Scientist: The surface in question is a stretch of beta strands and adjoining loops on a bacterial GreA/GreB family elongation factor, where acidic side chains mix with arginines and a few hydrophobic residues. The binder is an antibody Fv.

The target sequence is: ASAVYFGAWFSVEDEDGSTHDYRIVGADETDAARGWISIDAPFARAALKRRVDDDFEVQTPQGLRRCVITRIEYSEPARAR

The starting Fv is: VH: EVQLQQSGAELVKPGASVKLSCTASGFTSTTPYIHWVKQRPEQGLEWIGRILLRSGTTKYDPKFQGKATITADTSSNTAYLQLSSLTSEDTAVYYCARGFALNYWGQGTTLTVSS VL: DIVLTQSQKFMSTSVGDRVSVTCKASQNVKVFLAWYQQKPGQSPKALIYSASNRYSGVPDRFTGSGSGTDFTLTISNVQSEDLAEYFCQQEDEEPYTFGGGTKLEIK

The two are predicted to dock like this:
Amino acid sequence: ASAVYFGAWFSVEDEDGSTHDYRIVGADETDAARGWISIDAPFARAALKRRVDDDFEVQTPQGLRRCVITRIEYSEPARAR
Amino acid sequence: EVQLQQSGAELVKPGASVKLSCTASGFTSTTPYIHWVKQRPEQGLEWIGRILLRSGTTKYDPKFQGKATITADTSSNTAYLQLSSLTSEDTAVYYCARGFALNYWGQGTTLTVSS
Amino acid sequence: DIVLTQSQKFMSTSVGDRVSVTCKASQNVKVFLAWYQQKPGQSPKALIYSASNRYSGVPDRFTGSGSGTDFTLTISNVQSEDLAEYFCQQEDEEPYTFGGGTKLEIK
């Protein structure tokens, strides 16, 4: 799909230029080390329905941050970068 | 070793157009935005607009609409700033910058508009 | 447009001092305020994003603080290489806007 929903694999770029990869999963399937986040988590909620090149704001333990979505896929990426 | 390499200085006549370039290299991710910023010594820094290289989608400060046109060539990772109907007010240094928060800046291109 | 006011256009200080550069936004920009350093003859260099976060390679003596409308860049233990102009910039809404700058002179 063209937007972030349940089951999405997506990447973001933070304001400092760093990139992060995530997958939206159910609450029973989370894995912080792999970036698998609950659909109920604030970060996932902020990303839902966003498209590639959309930015969004998210409250993190370190404060309010802004990210831009750089990639969305609905199958496991062929290669993790 | 990230770089934004800008095209060289330009000397042009009033009424003409000019196209400045900015090529990004060394970044580990797809560049989300290339911004253009105008600097004049006593007027400071002015954001012109930005382009998303992947989509070509642009946004401009309204005061530069009609003056500035931002385009991109995704295959060469290059953004362009075209300035039309040049006047002395367009004499400035023009910077490109990359990132959500203007993280990395190019070296600047000096444009002089003189008759 | 969001207007950013840096009320001090010039500041003079000495090596080892602590100096604070202020920036006031005409409306709430949350934490989306960045700081840049521009040394004579050079392009701007990013120092701080999101009010208080240093970019990699920026010395610890540069500290950003504030939220909402009132923001401060503090330079502790000022060094001679800190001679520059400092600009705030809001990144909350387009068009992005810059403060007028504060020139820091070292005696």

Colleague: Every structure and binding outcome here is a computational estimate, with nothing measured. Numbering runs sequentially along each chain; H: and L: mark the heavy and light chains, and target residues have no prefix. Each trial modifies the best design so far, the template. The first template has no reliably placed pose on the target.

Scientist: What does Y to N at position H:33, in CDR-H1, do?

Colleague: Predicted binding is reduced. An aromatic ring gives way to a small amide, but neither version docks reliably, so contacts cannot explain the loss.

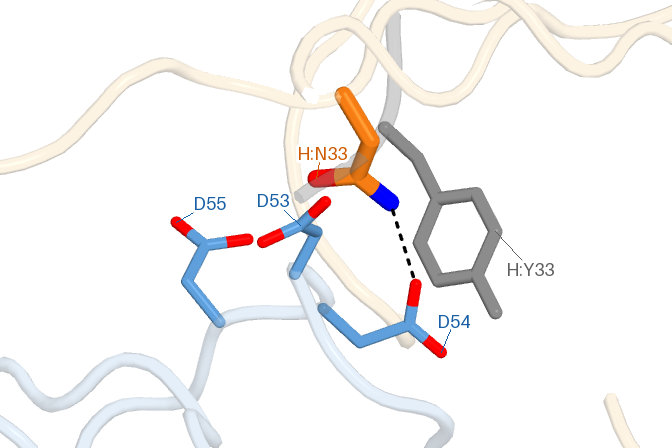
Y to N at H:33 near target D53, D54 and D55, with the old side chain gray, the new one orange and target residues blue. The close-ups each come from a single predicted structure, whose polar contacts are dashed; the discussion ignores those that don't recur across predictions.

Scientist: And L to Y at H:52, in CDR-H2, with F to N at H:100, in CDR-H3?

Colleague: Predicted affinity decreases. One loop gains a ring and the other loses one. The pose remains uncertain, and neither replacement can be blamed alone.

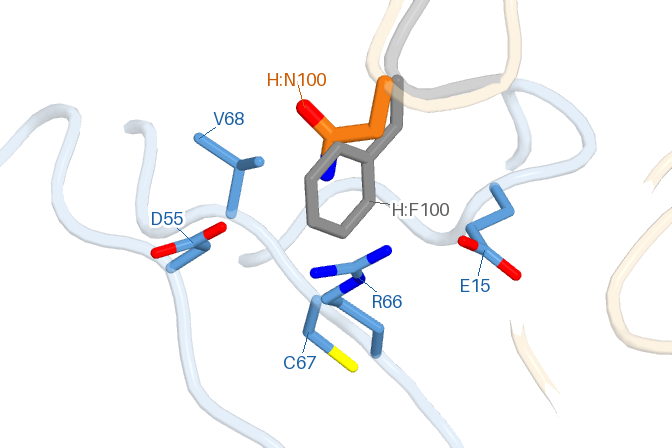
F to N at H:100, with target E15, D55, R66 and V68.

Scientist: What about S to R at H:29, in CDR-H1, with A to H at H:101, in CDR-H3?

Colleague: Predicted binding is essentially unchanged. Both side chains grow, yet the Fv still has no dependable placement. The starting design remains the template.

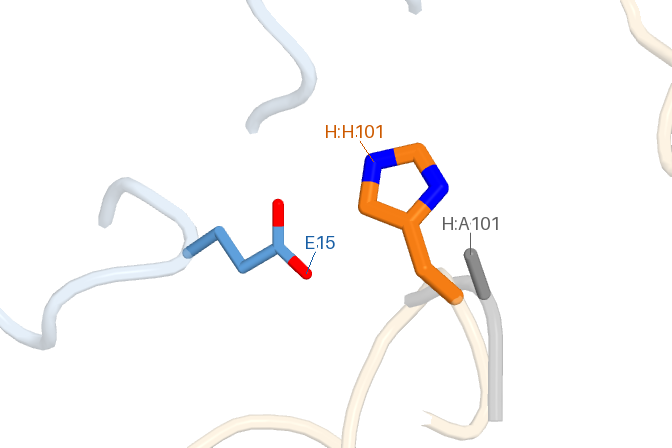
A to H at H:101, beside target E15.

Scientist: Suppose S to R at H:29 comes with R to E at H:54, in CDR-H2.

Colleague: Predicted affinity increases greatly, and a defined pose emerges. H:R29 hydrogen-bonds to T19 and forms a salt bridge with D21, while H:E54 forms one with R71. The original arginine at H:54 would plausibly repel R71, so reversing that charge makes chemical sense, though this trial cannot divide the credit. Both replacements enter the template.

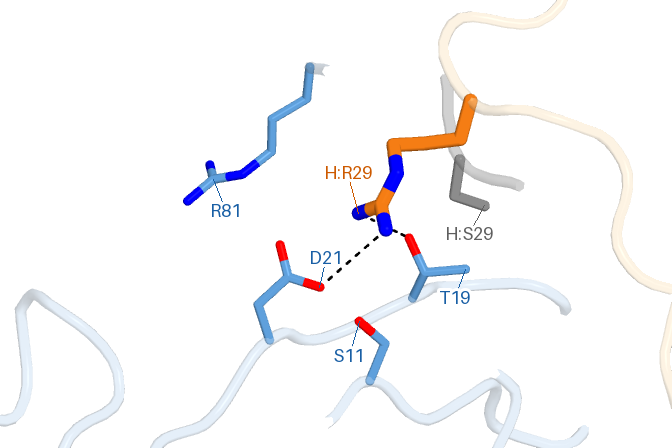
S to R at H:29, with target S11, T19 and D21.

Scientist: How does G to D at H:99, in CDR-H3, fare with K to P at L:30, in CDR-L1?

Colleague: Predicted binding is sharply reduced, and the pose becomes unreliable. In the template, H:G99 grazes E13 and L:K30 forms a salt bridge with E57. Aspartate could bring negative charge too near E13, while proline removes the positive partner for E57. Either or both might be responsible.

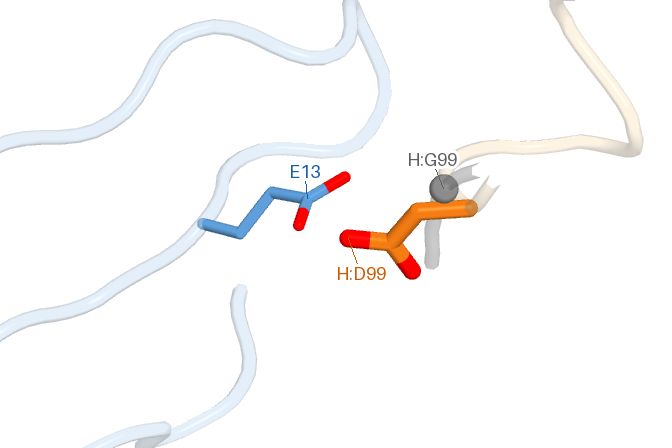
G to D at H:99, overlaid near target E13.

Scientist: Take two neighbors in CDR-H1: P to Y at H:32 and Y to F at H:33.

Colleague: There is a large decrease in predicted affinity, again with no trustworthy pose. The template's H:P32 rests against E13 and T70, and H:Y33 hydrogen-bonds to D53 while leaning on V68. The pair swaps a compact, loop-stiffening residue for a bulky one and deletes a hydroxyl, which may spoil the fit.

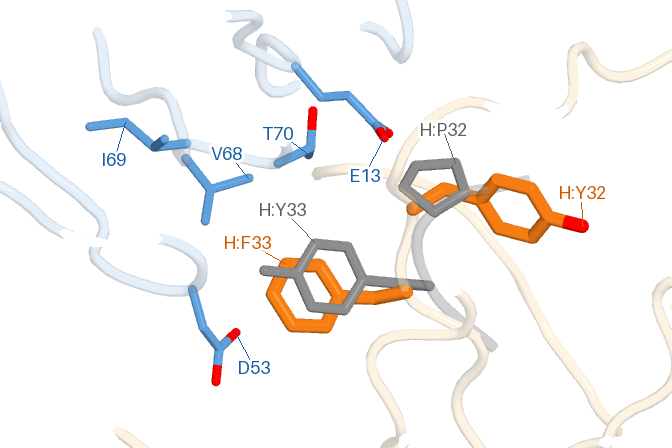
P to Y at H:32 and Y to F at H:33, overlaid near target E13, D53, V68 and T70.

Scientist: What happens with R to P at H:29?

Colleague: Predicted binding is about unchanged. Proline gives up the bonds to T19 and D21 and makes no lasting contact. Elsewhere, H:E54 settles against R71 and H:L52 leaves D53. The arginine's contacts seem dispensable, which points toward H:54 as the source of the earlier gain. The template keeps H:R29.

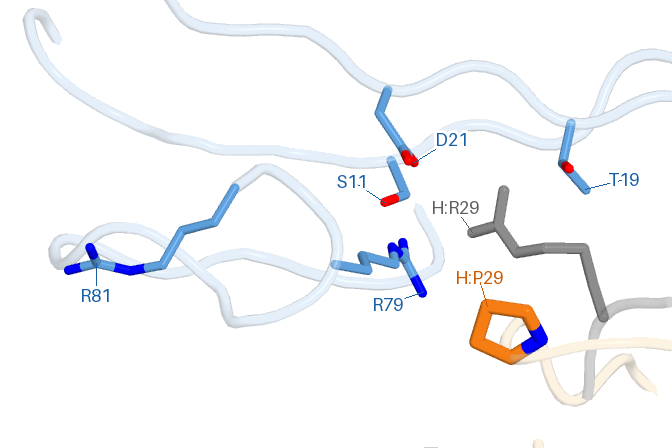
R to P at H:29, with target S11, T19 and D21.

Scientist: And Y to R at L:55, in CDR-L2?

Colleague: That leaves predicted binding practically unchanged. Tyrosine lies against D16, whereas arginine hydrogen-bonds to the backbone of E15. One contact apparently substitutes for the other, and the positive charge earns no advantage at this acidic loop. The tyrosine stays.

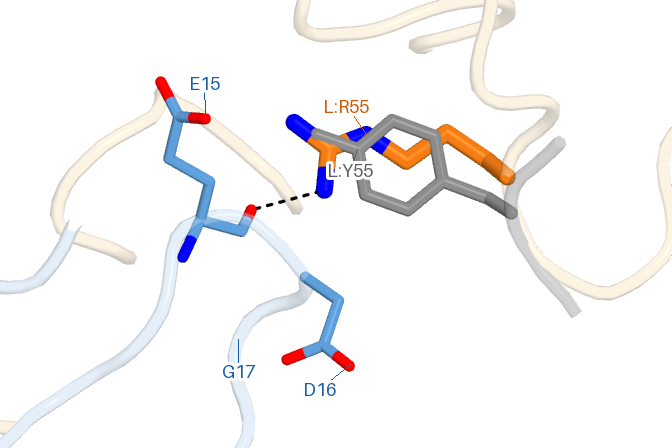
Y to R at L:55, with target E15, D16 and G17.

Scientist: What does Y to F at H:33 do by itself?

Colleague: Predicted affinity decreases. Phenylalanine still touches V68 and lies against D53, but cannot hydrogen-bond to it. New contacts from H:T57 to D53, H:R98 to E13 and H:N103 to the D16 backbone do not compensate, so the hydroxyl appears to matter. The loss is milder than when H:32 also changes, suggesting that tyrosine there adds harm.

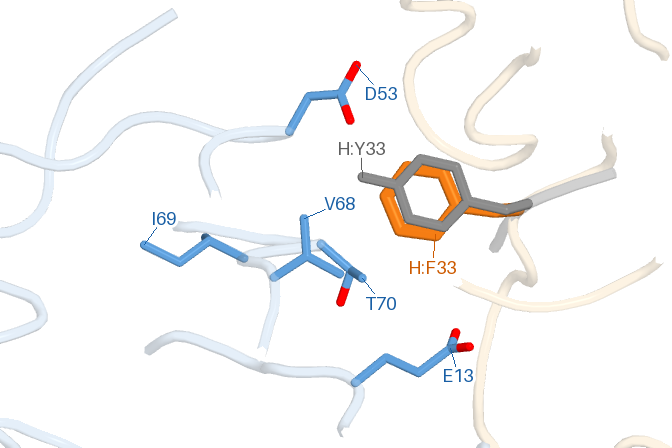
Y to F at H:33, with target D53, V68 and T70.

Scientist: How about Y to N at H:33, together with K to Y at H:59, in CDR-H2?

Colleague: Predicted binding is greatly reduced, with no reliable pose left. Asparagine is probably too short to serve both D53 and V68 as tyrosine does. H:K59 only brushes D53, but its charge may help there too, so the cause cannot be assigned to one position.

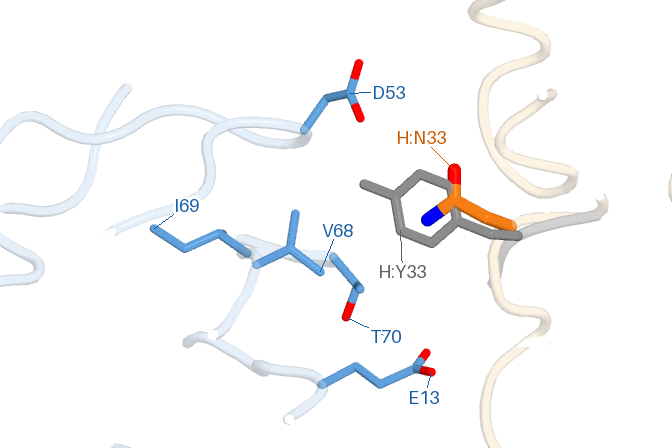
Y to N at H:33, overlaid near target D53, V68 and T70.

Scientist: What follows from Y to H at L:55?

Colleague: Predicted binding is effectively unchanged. Histidine sits against D16 just as tyrosine does. With arginine also tolerated, this position seems permissive, and the template stays as it is.

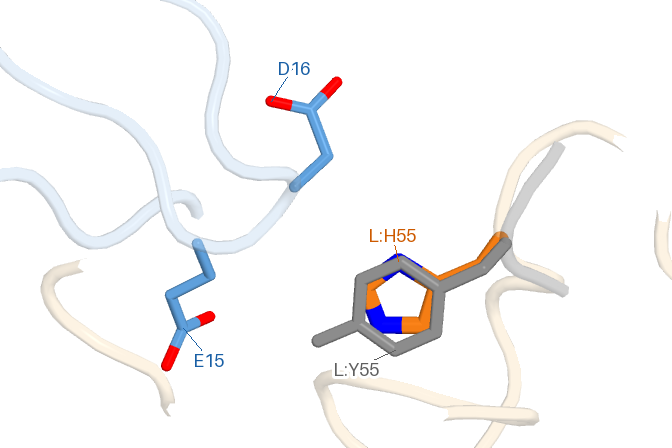
Y to H at L:55, beside target E15 and D16.

Scientist: And F to W at L:32, in CDR-L1?

Colleague: Predicted binding is improved. Tryptophan keeps phenylalanine's packing against E15, E57, L64 and R66, and adds a hydrogen bond to E57. Its indole offers both a broad face and an NH donor, which probably suits this partly greasy, partly charged patch. Although H:L52 loses contact with D53 and L:S50 loses a hydrogen bond to E15, L:W32 joins the template.

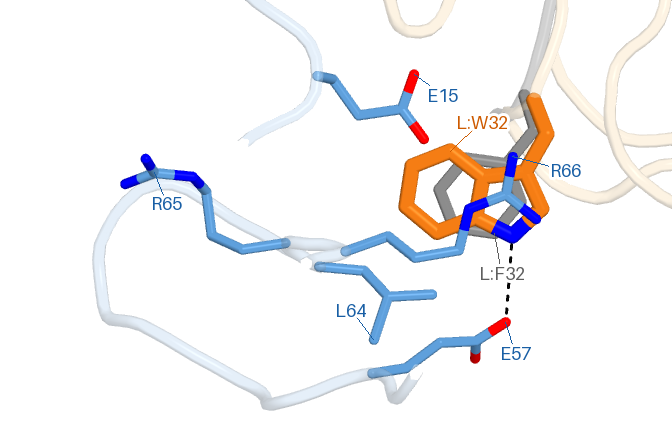
F to W at L:32, with target E15, E57, L64 and R66.

Scientist: What about F to Y at H:100?

Colleague: Predicted affinity increases. Phenylalanine packs against E13, E15, D55, R66, C67 and V68. Tyrosine's packing narrows to D55 and V68, but it retains the backbone hydrogen bond to E13 and gains a hydrogen bond to D55. H:R98 also picks up the backbone of G17. A well-placed hydroxyl seems worth more here than wider packing, and H:Y100 is carried forward.

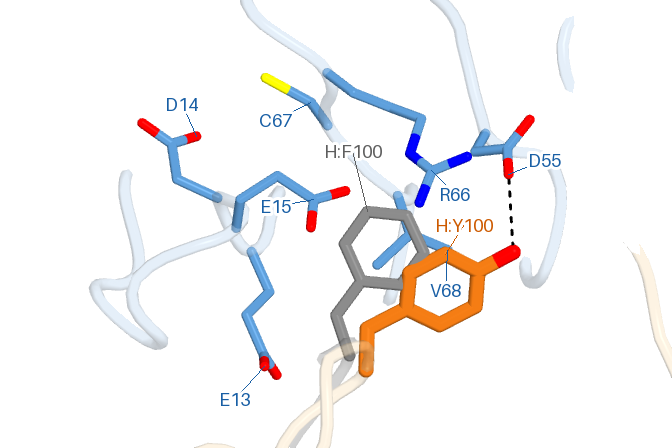
F to Y at H:100, with target E13, D55, R66 and V68.

Scientist: Next door, what does G to A at H:99 do?

Colleague: Predicted binding is heavily reduced. Glycine's light touch on E13 disappears, and so do hydrogen bonds from H:R98 to the G17 backbone and from H:N103 to the backbones of E15 and G17. Since only a methyl group is added, I infer that the loop needs glycine's small size or backbone freedom. That would also fit the earlier trial with aspartate here.

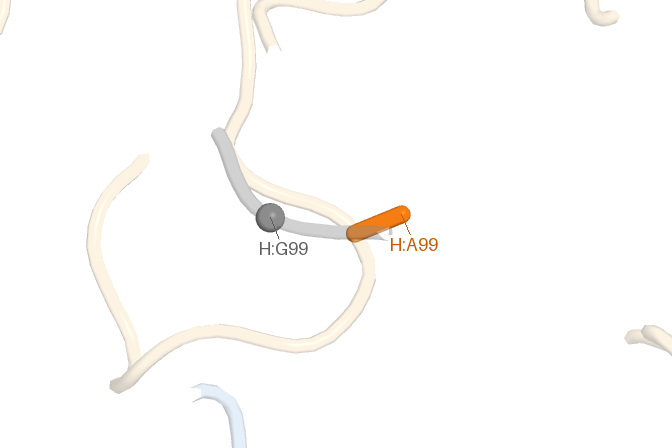
G to A at H:99, with no target residue close enough to be drawn.

Scientist: How does E to S at H:54 turn out?

Colleague: Predicted affinity decreases. Short, neutral serine loses the salt bridge to R71 and finds no steady partner. H:R98 also lets go of G17, while H:Y33 gains packing on D53. This supports a real role for the negative charge, which the template retains.

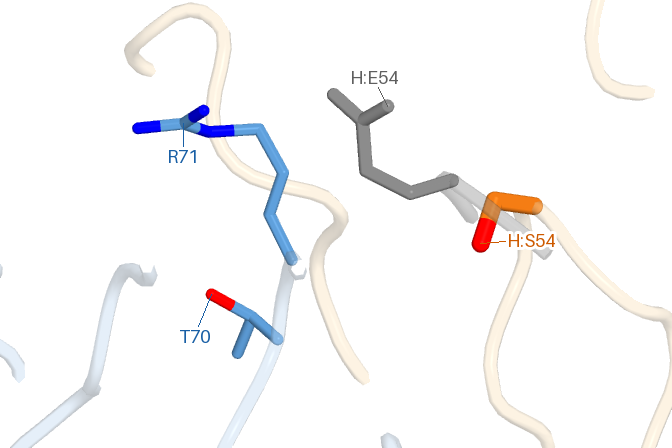
E to S at H:54, with target T70 and R71.

Scientist: And L to V at H:52?

Colleague: Predicted binding is reduced. Leucine reaches T70, whereas the shorter valine merely skims D53. The salt bridges from H:R50 to D53 and H:E54 to R71 both vanish, and H:R98 trades G17 for a salt bridge with E13. Leucine may therefore hold CDR-H2 where its charges can pair, so it stays.

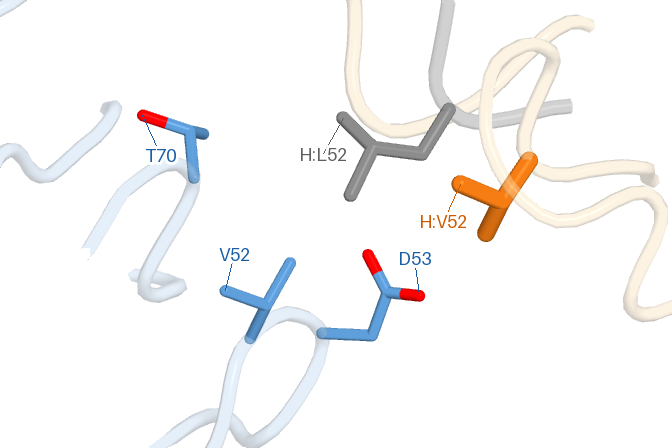
L to V at H:52, with target V52, D53 and T70.

Scientist: What comes of R to L at H:29?

Colleague: Predicted binding is largely unchanged. Leucine has no stable contact, so the bonds to T19 and D21 go, and H:R98 and H:N103 lose G17. However, the arginine also sits near the like-charged R71, and relieving that repulsion may offset the losses. As with proline, the template is kept.

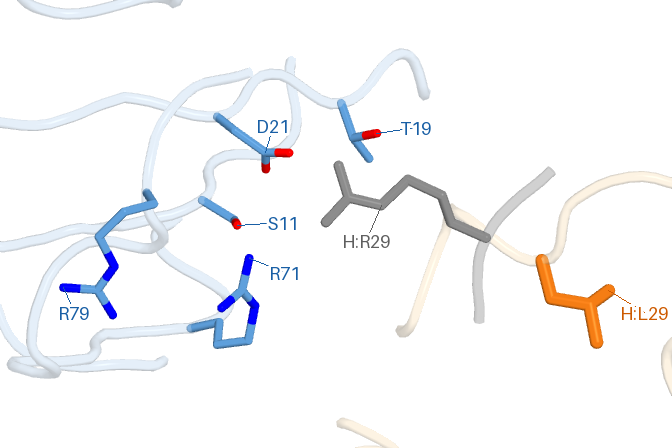
R to L at H:29, with target T19, D21 and R71.

Scientist: Which design is best overall?

Colleague: The one carrying H:R29, H:E54, H:Y100 and L:W32. Its predicted binding is greatly improved over the start, and its interface is confidently modelled.

Its sequence is: VH: EVQLQQSGAELVKPGASVKLSCTASGFTRTTPYIHWVKQRPEQGLEWIGRILLESGTTKYDPKFQGKATITADTSSNTAYLQLSSLTSEDTAVYYCARGYALNYWGQGTTLTVSS VL: DIVLTQSQKFMSTSVGDRVSVTCKASQNVKVWLAWYQQKPGQSPKALIYSASNRYSGVPDRFTGSGSGTDFTLTISNVQSEDLAEYFCQQEDEEPYTFGGGTKLEIK

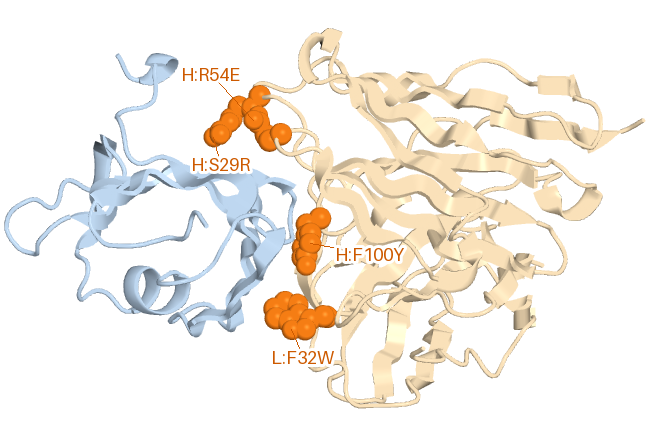
The final complex, with the target pale blue, the binder pale orange and side chains that differ from the start as orange spheres.

Scientist: So what does this target want from a binder?

Colleague: The predictions favor aromatic residues that also donate hydrogen bonds to its carboxylates: tyrosine at H:33 for D53, tyrosine at H:100 for D55, both resting on V68, and tryptophan at L:32 for E57. They favor an acidic residue at H:54 facing R71, leucine at H:52 against T70, and glycine at H:99, which seems to let CDR-H3 meet the backbone around E15 and G17.

Less firmly, they support keeping H:P32 and the salt bridges from L:K30 to E57 and H:R50 to D53, none of which is tested alone. H:29 and L:55 tolerate the alternatives tried. The changes to avoid are a side chain at H:99, a shorter one at H:52, loss of the charge at H:54, and removal of the hydrogen-bond donors from those aromatic rings.